Researcher: The target is an IS200/IS605 family transposase from a Gemmatimonadota bacterium.

Target sequence: MRVRGGRPSVEPRGTAAGLTHPKGRRVRQRGPHKACGLYAHITWHTWRRVPQVRKSDVAAITATVLDAAERCGVRVHAQAVLSDHVHVVVSYAPHVALASFIRHSKSESARRINAARVDAQRIRWCRGYYAGSLSRRDVGPARSYLALQFQRHPNRIPC

Starting minibinder: MAYETFETPNGWVIIVFDENDLVRASFFIRDEEIFRAMLESLKKGSSPAELFQLLIKLIEEEEQ

Co-folded model of the target and the binder:
């Protein structure tokens, strides 16, 4: 188990460890603003739900999802990678196209995994994904629920 | 059940393996306190599914 102090000064590779994270005045908002972010639990599976994810693939999936999140304006709170599917928990502003984040994550992770594999076995993701609301954090009578589109192809859809 | 943990610049990782050394589940968690709670639950024998449900619960509580 590694513990990082409160002020990381060692350089993780691509980021200068800021002892002062860009400051302070982040008016990040308080009160209902913090509750205005939309939360989603996203899942996608390997093609035919075959266990295709190896230990060596996990870092590629994790990093790709984080890179896609940065590009798309999504905040990743957690990921869970299983041998045959991936879960991602995110928050995002209402104008963010969550489907683009998911599409980038799936296509680029498969590409990076397959480029790194030395054998002929390829990973493929099944077409489609599940996205569901995680919780409501309403503070008051108004409720803004995610207009979640459950997009699921019948199990007949070849992937 | 075997597992590994480590820290990255963006958060903490738990990898759980099955008896054939294949990845059964891998969790990336941004928040250290949530990671520690997850690890404690794993040490008490929680399954990957139970760990994922715990993760969701803790994220929701933190964002209140």

Modeller: All structures and outcomes here are computed predictions, and none is an experimental measurement.

Researcher: What does mutating the binder's serine 26 to tryptophan do?

Modeller: Predicted affinity is lower. Ser26, in strand 3, rests against target Val58 and forms a backbone hydrogen bond with target Val81. The mutant has no reliable bound pose, possibly because the large indole crowds this strand pairing.

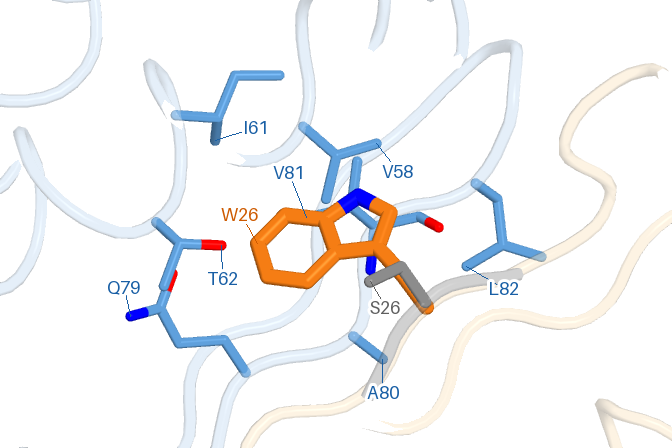
Serine 26 to tryptophan near target Val58 and Val81, with the old side chain gray, the new one orange and target residues blue. Here and below, any dashes link polar atoms that lie close in one sampled model; the text counts only contacts that most of the models share.

Researcher: And serine 26 to glutamine?

Modeller: That is also predicted to weaken binding, and again the binder cannot be placed with confidence. Glutamine is polar like serine but longer, which suggests that size is the difficulty. Ser26 stays.

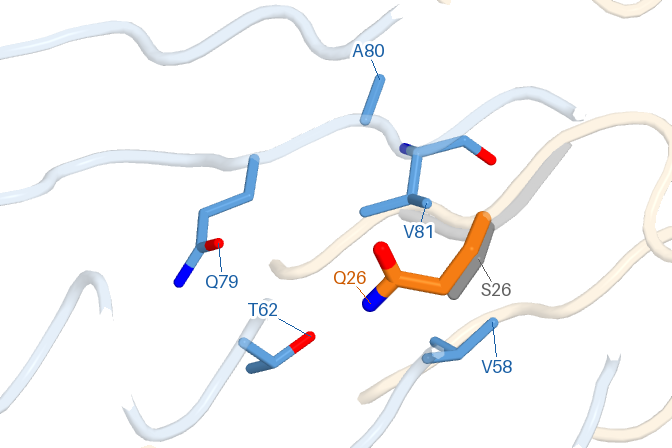
Serine 26 to glutamine beside target Val58, Thr62 and Val81.

Researcher: What about asparagine 20 to glutamate?

Modeller: Predicted affinity is about the same. Neither residue makes a lasting target contact from this loop, so the new charge has no evident partner. The pose shifts and binder Val23 leaves target Val58. The baseline is unchanged.

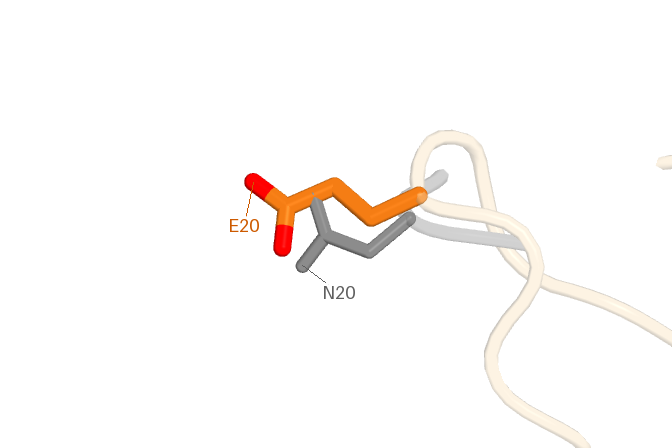
Asparagine 20 to glutamate, with no target residue close enough to draw.

Researcher: How does isoleucine 56 to methionine fare?

Modeller: It makes little difference to predicted binding. In helix 2, Ile56 only grazes target Val89 and Leu134, while the longer methionine lies against target His41 and Val89. Binder Val23 again loses target Val58, perhaps offsetting that packing. Isoleucine remains.

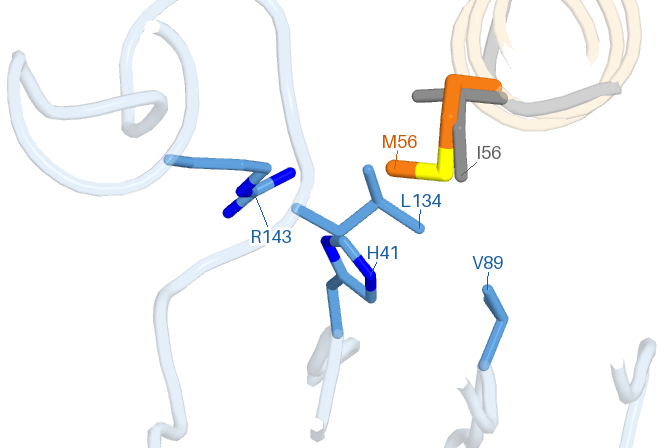
Isoleucine 56 to methionine among target His41, Val89 and Leu134.

Researcher: And glutamate 63 to serine?

Modeller: Predicted affinity holds level, so the mutation is not kept. Both side chains touch target Tyr39 from helix 2, despite a shift in pose. That contact apparently needs no negative charge.

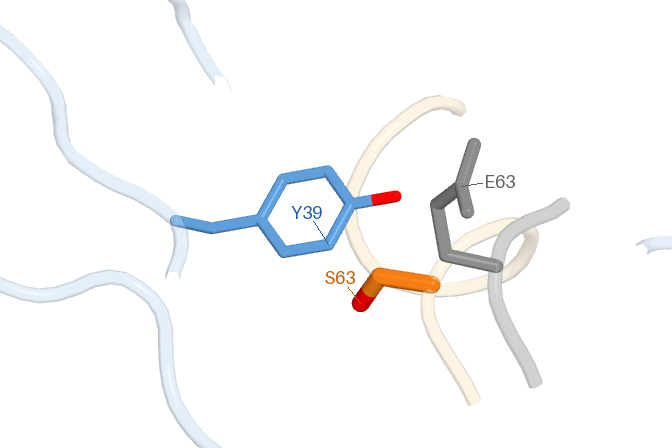
Glutamate 63 to serine next to target Tyr39.

Researcher: What happens with phenylalanine 28 to tryptophan?

Modeller: Predicted affinity is much higher, and this mutant becomes the baseline. Phe28, in strand 3, contacts target Thr62, Leu66, Ala78 and Gln79, with a backbone hydrogen bond to Gln79. Tryptophan keeps all of these and adds target Val76 and His77, so its broader ring probably fills the space between the target's helix and strand more fully. As the pose adjusts, binder Gln64 meets target Arg136, while binder Asn10 and Val23 lose target Leu66 and Val58, respectively.

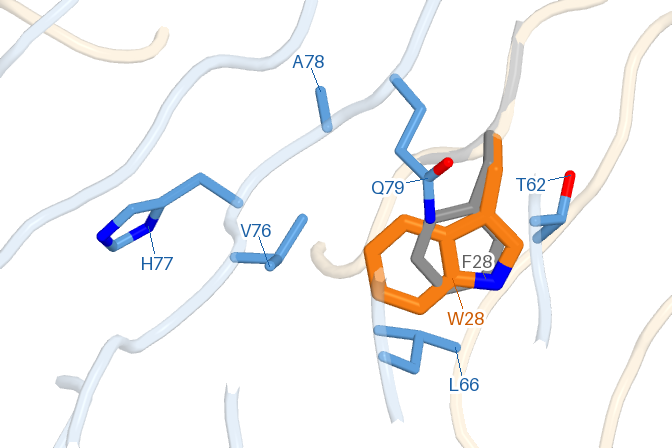
Phenylalanine 28 to tryptophan among target Thr62, Leu66, Val76 and His77.

Researcher: What about arginine 30 to phenylalanine?

Modeller: It is predicted to weaken binding greatly. The binder's loop residue Arg30 lies against target Arg75 and His77 and hydrogen bonds to the backbones of target Val76 and His77. Phenylalanine removes a like-charge pairing with Arg75, yet no dependable pose emerges. Arginine's flexibility and hydrogen bonding may outweigh the repulsion.

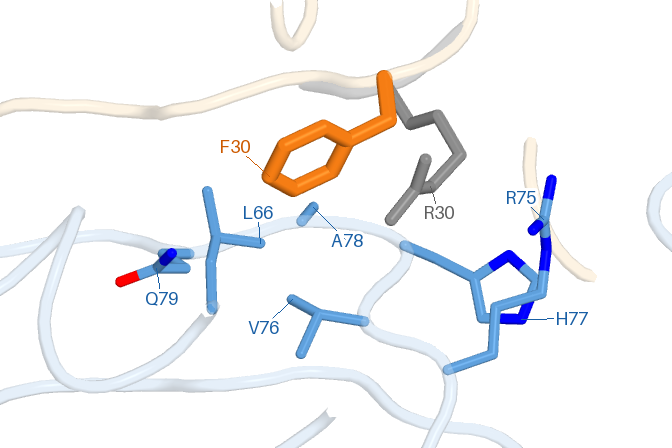
Arginine 30 to phenylalanine near target Arg75, Val76 and His77.

Researcher: And leucine 39 to glutamine?

Modeller: Predicted affinity is far lower. Neither residue has a stable target contact from helix 1, though the pose shifts and binder Gln64 loses target Arg136. The contacts hardly explain so large a drop; a polar side chain may disturb the binder's own packing.

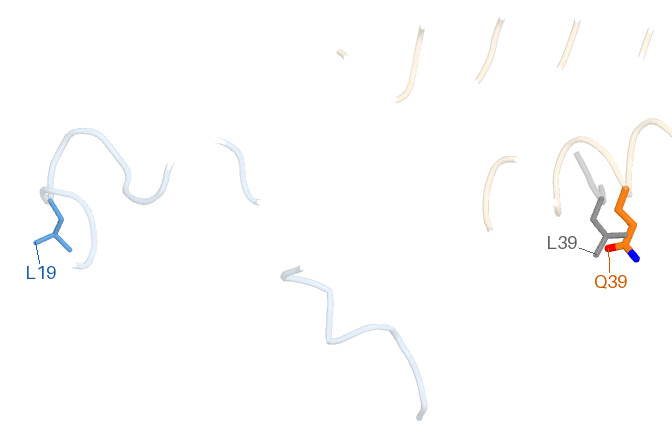
Leucine 39 to glutamine, shown with target Leu19.

Researcher: What does glutamate 32 to arginine do?

Modeller: Predicted binding is essentially unchanged. The pose moves, but this helix 1 position engages the target with neither charge, which may be why reversal is tolerated. The baseline keeps Glu32.

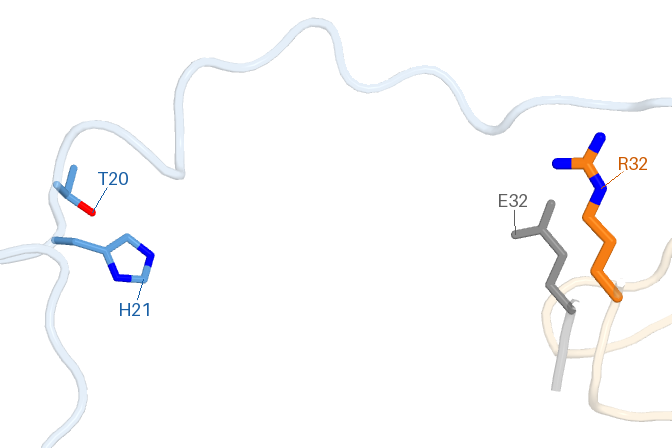
Glutamate 32 to arginine, shown with target Thr20 and His21.

Researcher: How about arginine 30 to tryptophan?

Modeller: This mutant has much lower predicted affinity and no trustworthy pose. As with phenylalanine, a rigid aromatic ring seems a poor substitute for a flexible, polar side chain beside the backbone of target Val76 and His77.

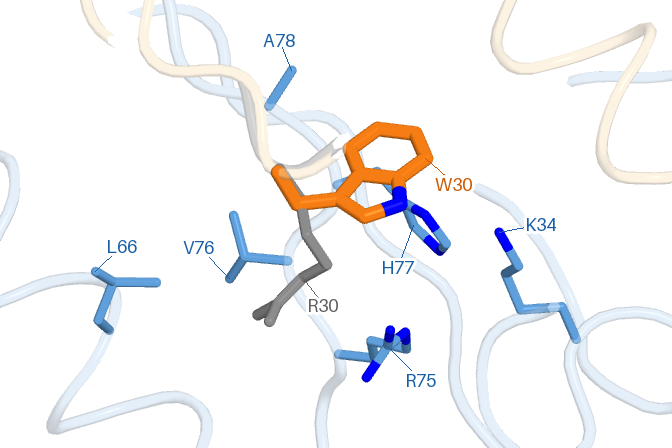
Arginine 30 to tryptophan near target Arg75, Val76 and His77.

Researcher: And glutamine 64 to leucine?

Modeller: The mutation is predicted to strengthen binding, and it joins Trp28 in the baseline. The pose shifts, and the binder's terminal residue trades target Arg136 for target Tyr39. A nonpolar leucine plausibly suits that aromatic surface.

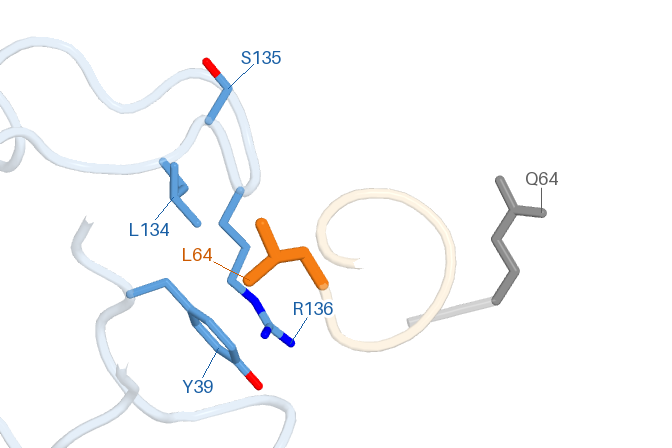
Glutamine 64 to leucine with target Tyr39 and Arg136.

Researcher: What happens with isoleucine 59 to valine?

Modeller: Predicted affinity is much lower. Ile59 reaches from helix 2 to target Val89, whereas valine, one carbon smaller, touches target His77 in a shifted pose. The lost hydrophobic reach is a likely cause, and Ile59 stays.

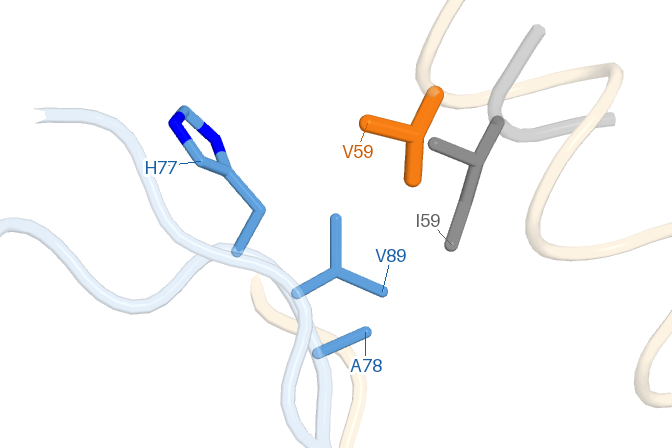
Isoleucine 59 to valine near target His77, Ala78 and Val89.

Researcher: What about serine 26 to isoleucine?

Modeller: It is predicted to weaken binding sharply. Serine's contacts with target Val58 and Val81 give way to an uncertain placement of the binder. Isoleucine matches those valines in hydrophobicity, but its branched bulk may not fit.

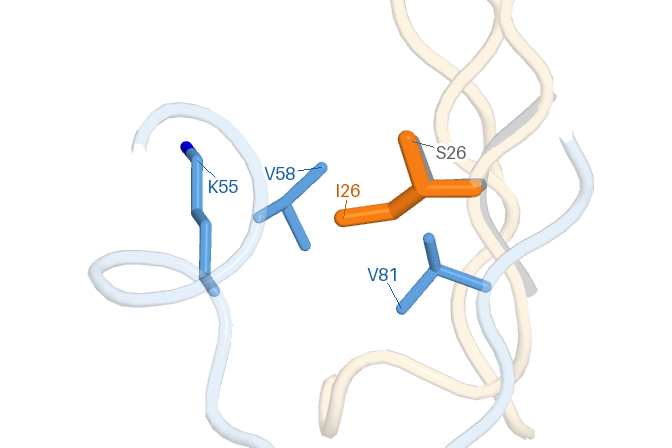
Serine 26 to isoleucine beside target Lys55, Val58 and Val81.

Researcher: And phenylalanine 52 to valine?

Modeller: Predicted affinity is far higher, making this the new baseline. Phe52, in helix 2, contacts target His41, Ala80 and His87, and valine retains only His87. However, the binder settles differently: its Asp21 gains packing and a salt bridge with target Arg54, plus a backbone hydrogen bond with target Lys55, while its Glu4 loses a salt bridge to Lys55. Removing the ring may allow a better fit elsewhere.

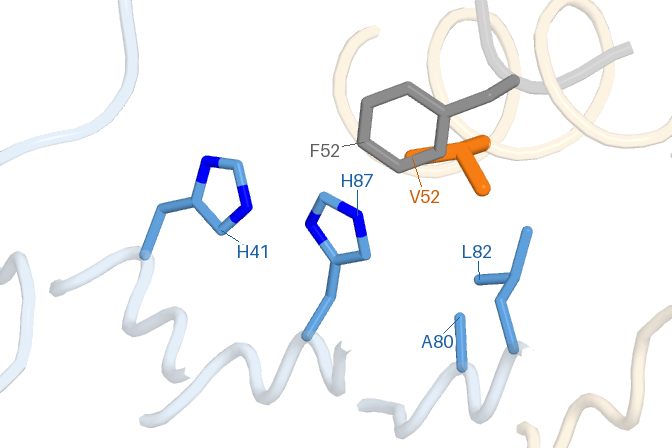
Phenylalanine 52 to valine among target His41, Ala80 and His87.

Researcher: How does valine 23 to leucine fare?

Modeller: Predicted affinity barely moves. The binder's loop residue Val23 touches target Val53, Lys55, Val58, Val81 and Leu82, with a backbone hydrogen bond to Val53. Leucine adds target Arg54 but gives up that bond, Val81 and Leu82. Binder Asp21 loses its links to Arg54 and Lys55, while binder Glu4 and Ile15 gain contacts with Lys55. These exchanges may cancel, and Val23 stays.

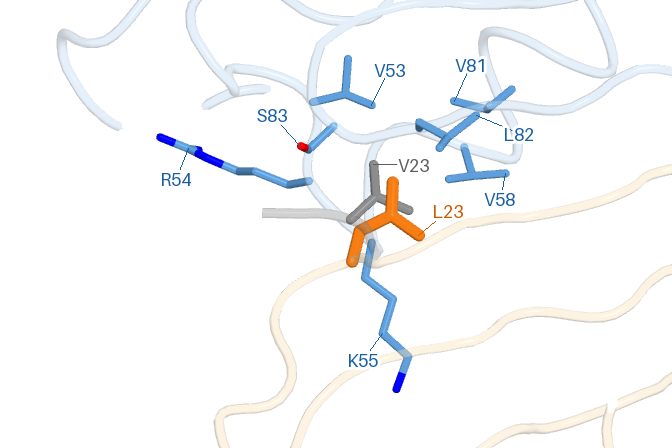
Valine 23 to leucine near target Val53, Arg54, Lys55 and Val58.

Researcher: What does serine 26 to isoleucine do on this baseline?

Modeller: Predicted affinity is again much lower. This time isoleucine keeps the contact with target Val58 and the backbone bond to target Val81, but the pose shifts and binder Asp21 loses target Arg54 and Lys55. Making room for the bulk seems to cost interactions nearby.

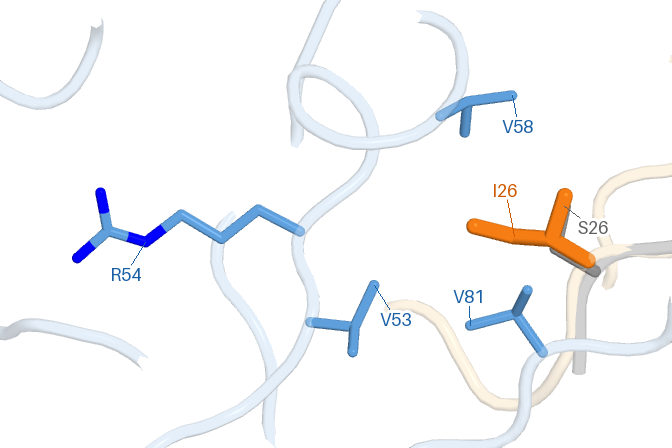
Serine 26 to isoleucine with target Arg54, Val58 and Val81.

Researcher: And phenylalanine 17 to arginine?

Modeller: Predicted binding is similar, so the baseline stands. Phe17, in strand 2, leans on target Lys55, whereas arginine finds no consistent partner. Binder Asp18 gains a salt bridge with Lys55 as binder Asp21 loses its bridge to target Arg54, possibly an even trade.

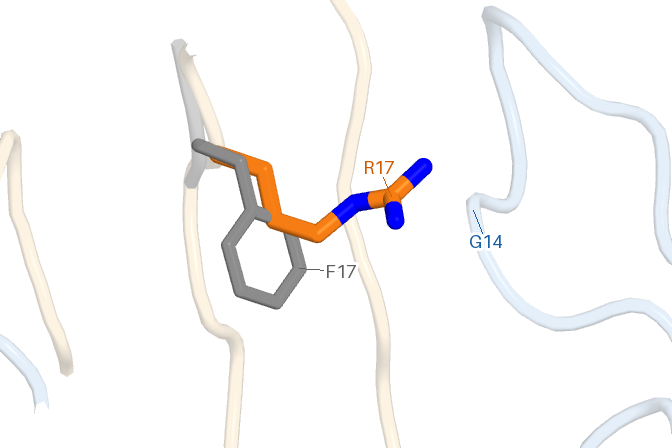
Phenylalanine 17 to arginine, shown with target Gly14.

Researcher: Which design comes out best overall?

Modeller: The one combining phenylalanine 28 to tryptophan, glutamine 64 to leucine and phenylalanine 52 to valine. Its predicted affinity is far higher than the starting design's, and its interface is modelled with confidence.

Final sequence: MAYETFETPNGWVIIVFDENDLVRASFWIRDEEIFRAMLESLKKGSSPAELVQLLIKLIEEEEL

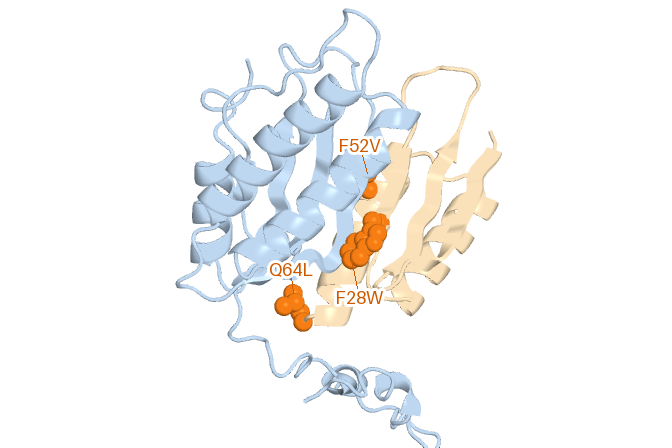
The whole final complex, with the target pale blue, the binder pale orange and the mutated side chains Trp28, Val52 and Leu64 as orange spheres.

Researcher: What does this target want from a binder?

Modeller: The predictions favor backbone pairing with target Val81, Gln79 and His77 through binder positions 26, 28 and 30. They prefer a small serine at 26, a broad tryptophan at 28 and a hydrogen-bonding arginine at 30. Beside this pairing, binder Val23 supplies hydrophobic packing and binder Asp21 meets target Arg54, though other contacts can apparently compensate for changes there.

In binder helix 2, they favor compact valine at 52 and isoleucine's reach at 59. Leucine is preferred at 64, although it finally rests against target Arg136, so its benefit cannot be tied firmly to target Tyr39. For predicted affinity, avoid enlarging position 26, putting aromatics at 30, shortening 59 or replacing the binder's Leu39 with a polar residue such as glutamine.